Scientist: How does a nanobody grip a helical surface where a few hydrophobic side chains lie among many charged and polar ones? The target is a DUF4890 domain-containing protein from Bacteroidota.

Target sequence: MKKIMILVLVFGTTFGFSQQREQRNEARKAMLQERQNLTAEQKAELSTKKLALQLDLTEAQQKSVYQVQLEMAKTREINMKDRKANADKTDFYHKANTRLDHQMAHQEKMKAILSEKQYALWKENMGKRKRGKAKGIRNNN

Starting nanobody: QVQLVESGGGLVQAGGSLRLSCAASGFTISSNLMAWYRQAPGKEREWVAAIVYTEDITKYADSVKGRFTISRDNAKNTVYLQMNSLKPEDTAVYYCYVLRSQRYWGQGTQVTVSA

Here is the predicted structure of the unmutated complex.
């Protein structure tokens, strides 16, 4: 009786943790798929509102940031189509170099729109997101 | 093909004014970040002023703030730099700049401010 109770408790807790992890993984997958179905315009609207809240953007800054975010969302759409069409042609260096060039251009555009204080906070938030990507749980496009 | 053509440079006395123009082709200036840079002999190219996208958010280097004004005319697809109260240290080649997928520069226009 004492051994059976211990086995039931250990088995029950292990099973519960596995189910909870599986449910979080399914919710994450569903959320990622929903983001893929958004239009470039919708993605830009959502990311601009998020940045407006994080950085206390003026209305004029929000309009300019929206254009930057829209450019990024459209570029991602083009890149996804190219990857599907050329799935067996892989050049890691060229792909990595191109992504870094786009990121550098994006940072320069944000620096021109944002105040010095806002830009510093935006850069800090980018560092936190890079640490999240280093855990390997997110698409890094 | 993206092209930027500067004009309006020349020789001017200290305290005088000039207006530079940058005629753009191959893209629409209202949808892009536009800027002016300058390079004095023997010095690094330095940023002067920027005008962003769909609104008149303008930014200036401290050395020109209050004296220079960046503006645009979307109908002419042209960016301007109004330079007032010119000083000898403003002497440089002035470059128009746009950032798209890559950086594009004009040929430059010489501004010389005599004492």
């Amino acid at each position: 009786m004492k051994k059976i109770m211990i086995l039931v408790l250990v088995f029950g807790t292990t099973f519960g943790f596995s189910q909870q992890r599986e449910q979080r993984n399914e919710a994450r997958k569903a959320m990622l798929q929903e983001r893929q179905n958004l239009t470039a315009e919708q993605k830009a609207e959502l990311s601009t509102k998020k940045l407006a809240l994080q950085l206390d953007l003026t209305e004029a800054q929000q309009k300019s940031v929206y254009q930057v975010q829209l450019e990024m969302a459209k570029t991602r759409e083009i890149n996804m189509k190219d990857r599907k069409a050329n799935a067996d042609k892989t050049d890691f260096y060229h792909k990595a170099n191109t992504r870094l060039d786009h990121q550098m251009a994006h940072q320069e555009k944000m620096k021109a729109i944002l105040s010095e204080k806002q830009y510093a906070l935006w850069k800090e938030n980018m560092g936190k997101r890079k640490r999240g990507k280093a855990k390997g749980i997110r698409n890094n496009n | 093909q993206v092209q930027l053509v500067e004009s309006g440079g020349g020789l001017v006395q200290a305290g005088g004014s000039l207006r530079l123009s940058c005629a753009a082709s191959g893209f629409t200036i209202s949808s892009n970040l536009m800027a002016w840079y300058r390079q004095a002999p023997g010095k690094e190219r330095e940023w002067v002023a920027a005008i962003v996208y769909t609104e008149d958010i303008t930014k200036y280097a401290d050395s020109v703030k209050g004296r220079f004004t960046i503006s645009r005319d979307n109908a002419k697809n042209t960016v301007y730099l109004q330079m007032n109260s010119l000083k000898p240290e403003d002497t440089a080649v002035y470059y128009c700049y746009v950032l798209r997928s890559q950086r594009y520069w004009g040929q430059g226009t010489q501004v010389t401010v005599s004492a």

Colleague: It has to cover nonpolar surface without stranding polar groups away from water. All structures and binding outcomes here are computed, not measured. Numbering runs sequentially along each chain, without an antibody scheme.

Scientist: What does p.Lys59Ile/p.Leu99Ile/p.Arg103His do to the starting nanobody?

Colleague: These residues, one in CDR2 and two in CDR3, have no dependable contacts, because the starting design cannot be placed reliably on the target. The candidate is a poorer predicted binder. Its placement is equally unresolved, so contacts offer no explanation.

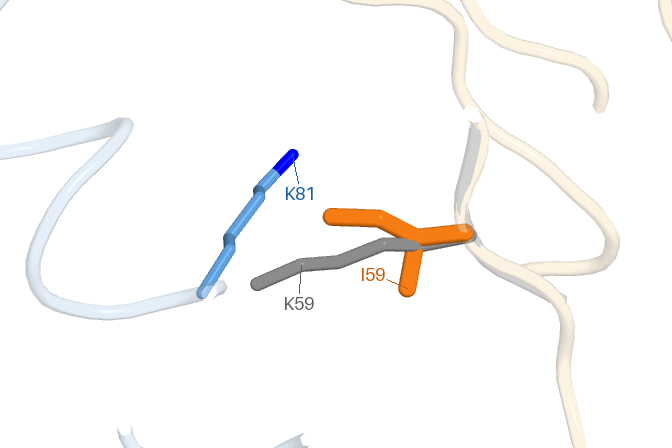
p.Lys59Ile near target Lys81, with the old binder laid onto the new pose; old side chains are gray, new ones orange and target residues blue. Here and below, any dashes link polar atoms that lie close in one sampled model; only those that persist from model to model count as bonds in the text.

Scientist: And p.Thr54Glu/p.Lys59Phe, both in CDR2?

Colleague: Neither original residue has an established partner. Adding an acid and an aromatic ring gives a poorer predicted binder than the start, again without a trustworthy interface to interpret.

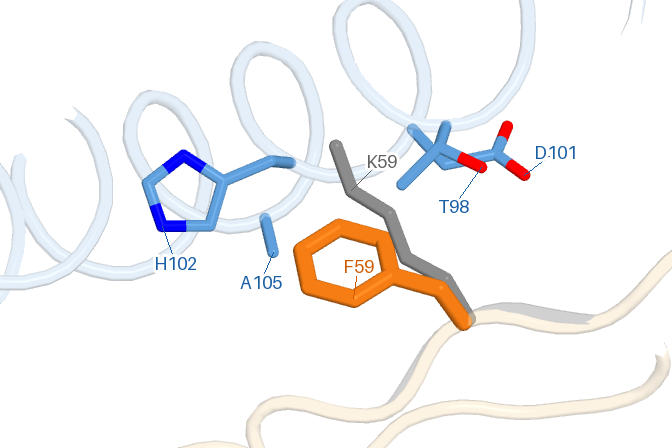
p.Lys59Phe near target Thr98, Asp101, His102 and Ala105, with the old binder laid onto the new pose.

Scientist: What about p.Leu33Ser/p.Arg100Ser?

Colleague: These shorten side chains in CDR1 and CDR3 whose contacts are unknown. This too is a poorer predicted binder, with no settled position, so the starting design stays.

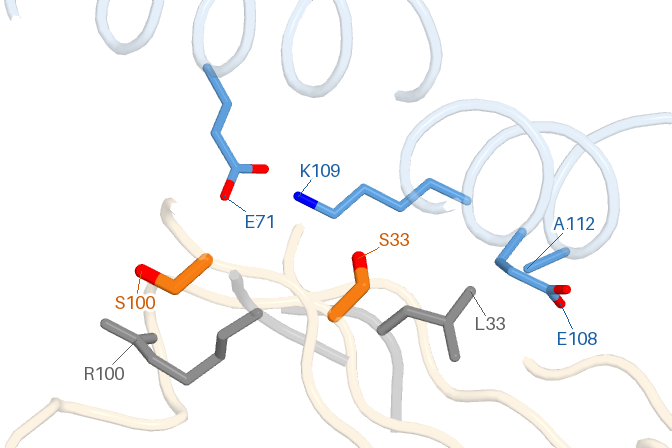
p.Leu33Ser/p.Arg100Ser near target Glu71, Glu108, Lys109 and Ala112.

Scientist: How does p.Tyr53Ile/p.Ser101Leu fare?

Colleague: Tyr53 in CDR2 and Ser101 in CDR3 likewise have no assignable contacts. The candidate is a better predicted binder and becomes the best design so far. A defined interface appears: Ile53 nestles against target Ser64, Gln67, Val68, Lys109 and Ile113, while Leu101 rests on target Glu71 and His102. The two aliphatic side chains probably provide anchors, since even charged residues offer hydrocarbon stems to lean on. Their contributions cannot be separated.

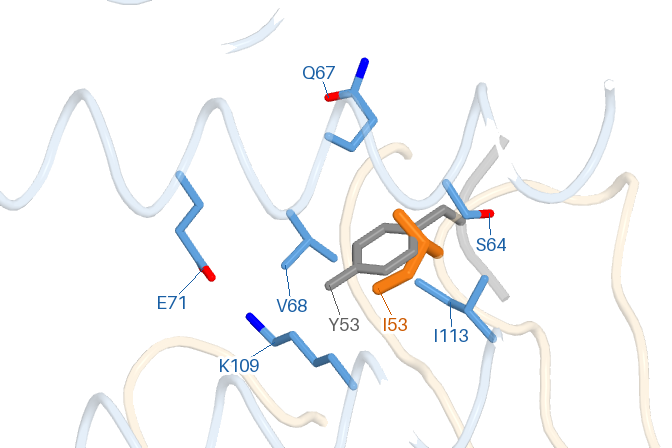
p.Tyr53Ile beside target Ser64, Gln67, Val68, Glu71, Lys109 and Ile113.

Scientist: Building on that, what does p.Thr54Asn/p.Thr58Ile do?

Colleague: In CDR2, Thr54 touches target Lys63 and hydrogen-bonds to Ser64, while Thr58 has no consistent partner. The result is a far poorer predicted binder that can no longer be placed reliably. This design may depend on the threonine's hydrogen bond, though two residues change.

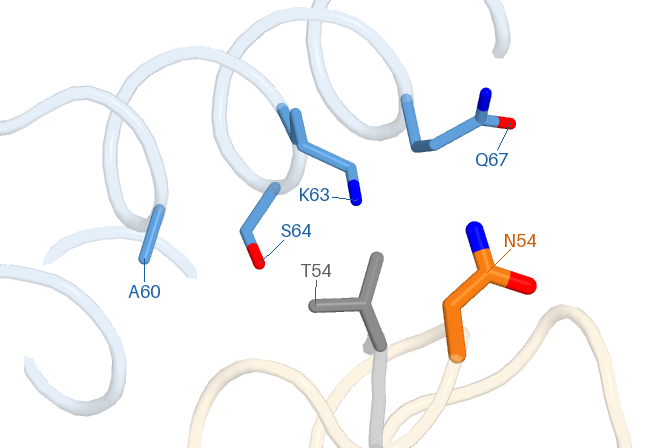
p.Thr54Asn beside target Ala60, Lys63, Ser64 and Gln67.

Scientist: And p.Ile29Val/p.Thr54Asn?

Colleague: Ile29 in CDR1 makes no lasting contact, and Thr54 again gives up its hold on target Lys63 and Ser64. Once more the candidate is a far poorer predicted binder, with an uncertain position. The shared mutation suggests that Asn54 is unfavorable in these surroundings.

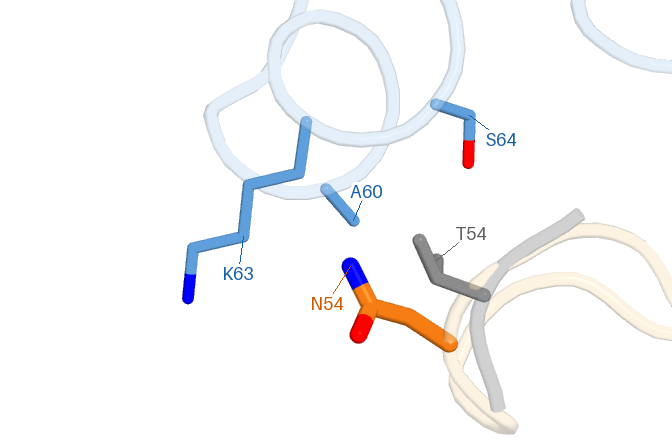
p.Thr54Asn near target Ala60, Lys63 and Ser64.

Scientist: What happens with p.Ile53Asn/p.Leu101Ser?

Colleague: Ile53 occupies the patch around target Val68 and Ile113, and Leu101 covers target Glu71 and His102. Making both polar yields a much poorer predicted binder and an unresolved interface. The likely cost is lost hydrophobic packing.

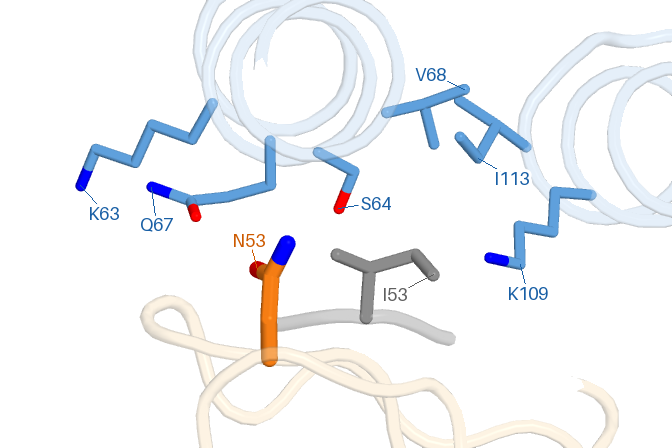
p.Ile53Asn near target Lys63, Ser64, Gln67, Val68, Lys109 and Ile113, with the variant laid onto the earlier design's pose.

Scientist: What about p.Ile53Leu/p.Ile57Thr?

Colleague: Ile53 holds that same patch, and Ile57, also in CDR2, lies against target Ala60 and Gln61. This is a far poorer predicted binder, lacking a dependable placement. Leucine's different branching may fit badly, or the smaller, more polar threonine may cover too little.

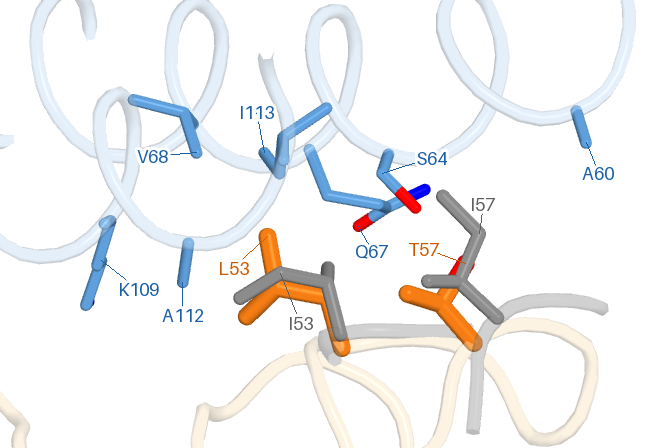
p.Ile53Leu/p.Ile57Thr near target Ala60, Ser64, Gln67, Val68, Lys109, Ala112 and Ile113.

Scientist: And p.Ile53Val/p.Leu101Ser?

Colleague: These trim the residues contacting the target's Val68 patch and its Glu71 and His102. A far poorer predicted binder results, again with no clear position. Valine keeps isoleucine's beta branch, which evidently is not enough alongside Ser101, but either truncation could be responsible.

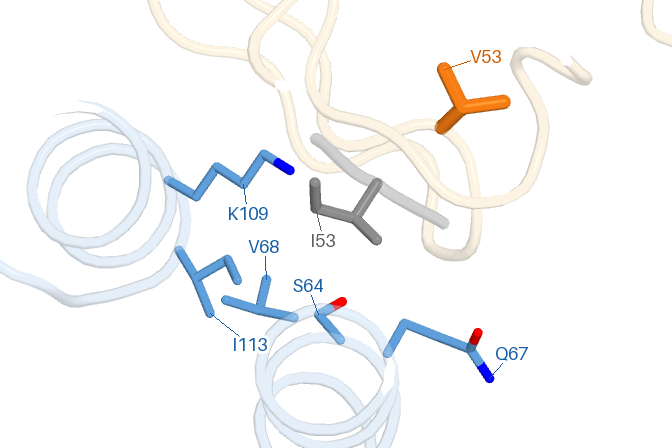
p.Ile53Val beside target Ser64, Gln67, Val68, Lys109 and Ile113.

Scientist: How does p.Glu55Asp/p.Ile57Leu/p.Gln102Arg compare?

Colleague: Glu55 in CDR2 and Gln102 in CDR3 have no persistent contacts, while Ile57 touches target Ala60 and Gln61. The candidate is a better predicted binder, and all three mutations carry forward. Leu57 reaches target Ile113, whereas Asp55 and Arg102 remain unengaged. The nanobody's Ser31 also gains contact with target Gln67, and its Asp56 with target Lys63. Leucine meeting isoleucine is a plausible hydrophobic gain, though no candidate isolates it.

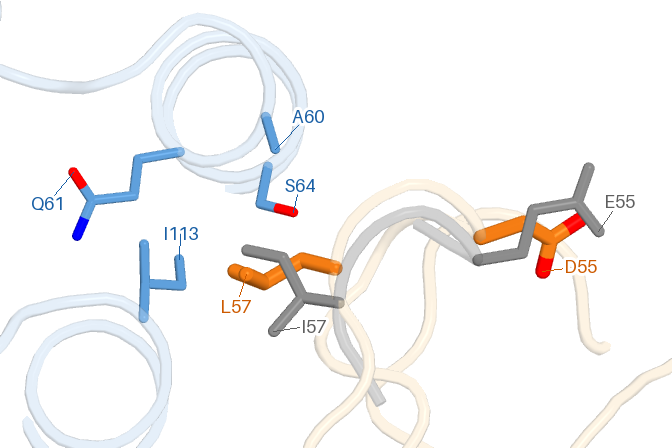
p.Glu55Asp/p.Ile57Leu near target Ala60, Gln61, Ser64 and Ile113.

Scientist: What does p.Thr54Asn/p.Thr58Ile do in this design?

Colleague: Here Thr54 lies against target Lys63 and Ser64, hydrogen-bonding to Ser64 through both backbone and side chain. Thr58 still has no regular partner. This time the pair makes a better predicted binder, the new best design so far. Asn54 retains only the Lys63 contact, and Ile58 gains none. The nanobody's Ile53 even loses target Val68 and Ile113, and its Asp56 stops packing against target Lys63. These contacts do not explain the gain. Perhaps the preceding mutations reshape CDR2; either way, the same pair has opposite effects in different backgrounds.

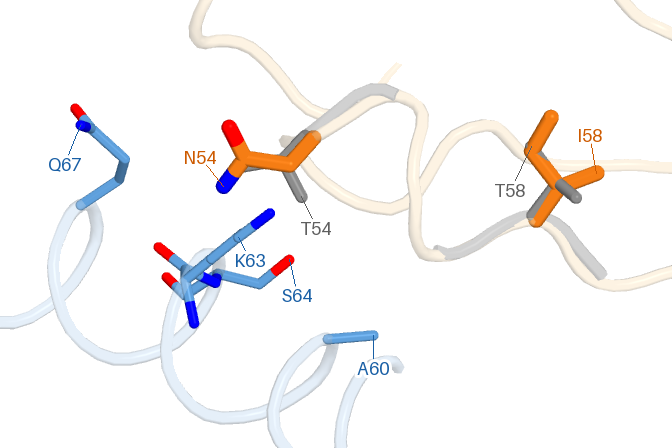
p.Thr54Asn/p.Thr58Ile near target Ala60, Lys63, Ser64 and Gln67.

Scientist: What about p.Leu57Tyr/p.Arg102Met?

Colleague: Leu57 now spans target Ala60, Gln61 and Ile113, and Arg102 just grazes target Ala105. The candidate is a much poorer predicted binder, and its placement becomes unreliable. The bulkier ring, the lost positive charge or their combination could be the cause.

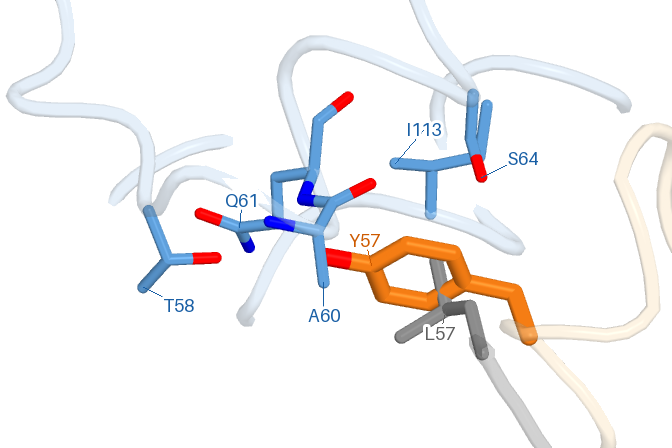
p.Leu57Tyr near target Thr58, Ala60, Gln61, Ser64 and Ile113.

Scientist: And p.Asp56Glu/p.Leu99Asn?

Colleague: Asp56 forms a salt bridge with target Lys63, and Leu99 lies along target Ala105, Glu108 and Lys109. Changing both gives a far poorer predicted binder with no well-defined interface. Glutamate keeps the charge but may overreach, while asparagine probably suits that hydrocarbon surface less well than leucine.

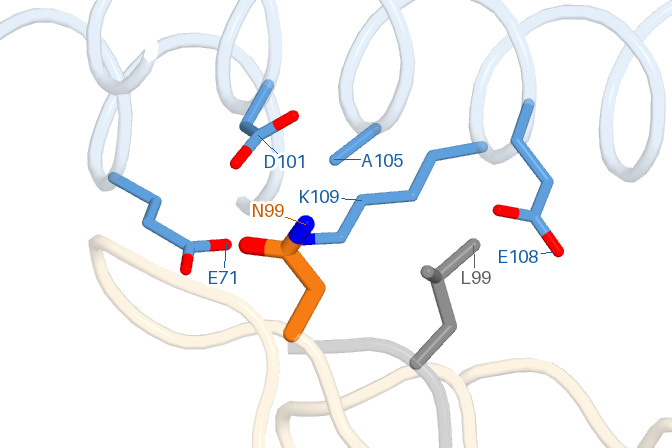
p.Leu99Asn near target Glu71, Asp101, Ala105, Glu108 and Lys109.

Scientist: How does p.Val52Ile/p.Ile53Tyr/p.Leu57Tyr fare?

Colleague: Val52 in CDR2 touches target Ala112 and Ile113, and its backbone hydrogen-bonds to target Ser64. Ile53 contacts target Ser64, Gln67 and Lys109, and Leu57 covers target Ala60, Gln61 and Ile113. The enlarged trio is a poorer predicted binder, although the interface stays defined. Ile52 keeps its hydrogen bond but loses Ala112. Tyr53 adds Val68 and Ile113, and Tyr57 keeps leucine's partners while hydrogen-bonding to the Ile113 backbone. So tyrosine can fit at 57, and added contacts need not help. Crowding is possible, but the contacts leave the decline unexplained.

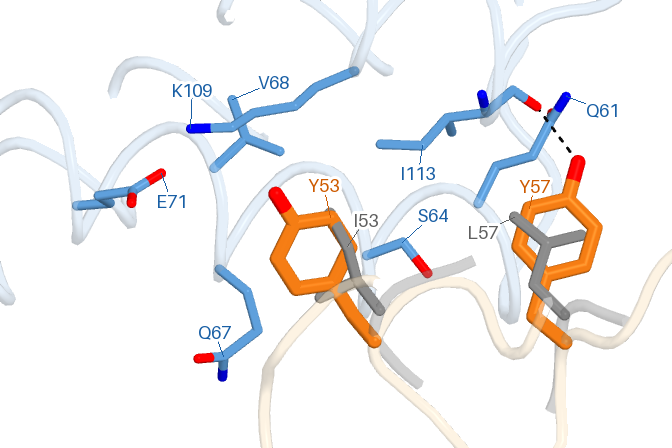
p.Ile53Tyr/p.Leu57Tyr near target Gln61, Ser64, Gln67, Val68, Glu71, Lys109 and Ile113.

Scientist: What happens with p.Asn54Asp/p.Leu101Tyr/p.Arg103Phe?

Colleague: Asn54 touches target Lys63, Leu101 rests on target Glu71 and His102, and Arg103 forms a salt bridge with target Glu108. This candidate is a far poorer predicted binder that cannot be positioned with confidence. Phenylalanine cannot replace the charge pair, which may matter, but the added acid and the larger residue at 101 could also contribute.

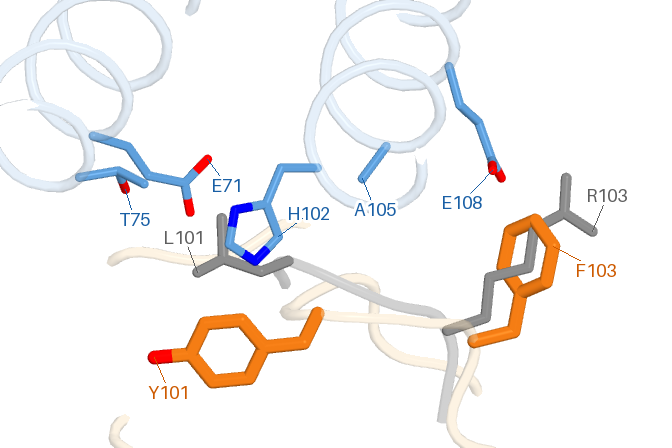
p.Leu101Tyr/p.Arg103Phe near target Glu71, Thr75, His102, Ala105 and Glu108, with the variant laid onto the earlier design's pose.

Scientist: Which design is best overall?

Colleague: The one carrying p.Tyr53Ile/p.Thr54Asn/p.Glu55Asp/p.Ile57Leu/p.Thr58Ile/p.Ser101Leu/p.Gln102Arg. It is a far better predicted binder than the start, with moderate confidence in its modelled interface.

Final nanobody: QVQLVESGGGLVQAGGSLRLSCAASGFTISSNLMAWYRQAPGKEREWVAAIVINDDLIKYADSVKGRFTISRDNAKNTVYLQMNSLKPEDTAVYYCYVLRLRRYWGQGTQVTVSA

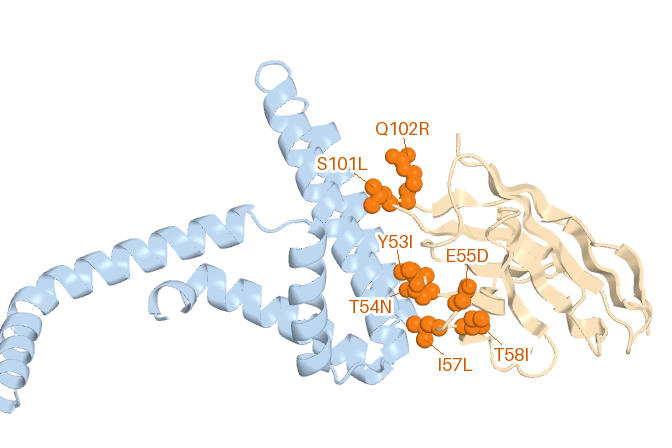
The final complex, with the target pale blue, the binder pale orange and side chains that differ from the start shown as orange spheres.

Scientist: So what does this target want from a binder?

Colleague: The predictions favor aliphatic side chains on two loops. In CDR2, Val52, Ile53 and Leu57 cover the surface around target Ser64, Gln67 and Ile113. In CDR3, Leu99 lies along target Ala105, Glu108 and Lys109, and Leu101 meets target Glu71 and His102.

Polar partners complete the modelled interface. The nanobody's Asp56 pairs with target Lys63, while its Arg103 and Tyr97 engage target Glu108. Its Lys59 hydrogen-bonds to the backbone of target Ala112, and the backbones of its Val52 and Arg100 bond to target Ser64 and Lys109, respectively.

The preference for threonine or asparagine at 54 depends on the rest of the design. Because every candidate combines mutations, single-position rules remain inferences. With that limit, the predictions favor keeping both salt bridges and avoiding small polar residues or bulky aromatic rings at the aliphatic anchors.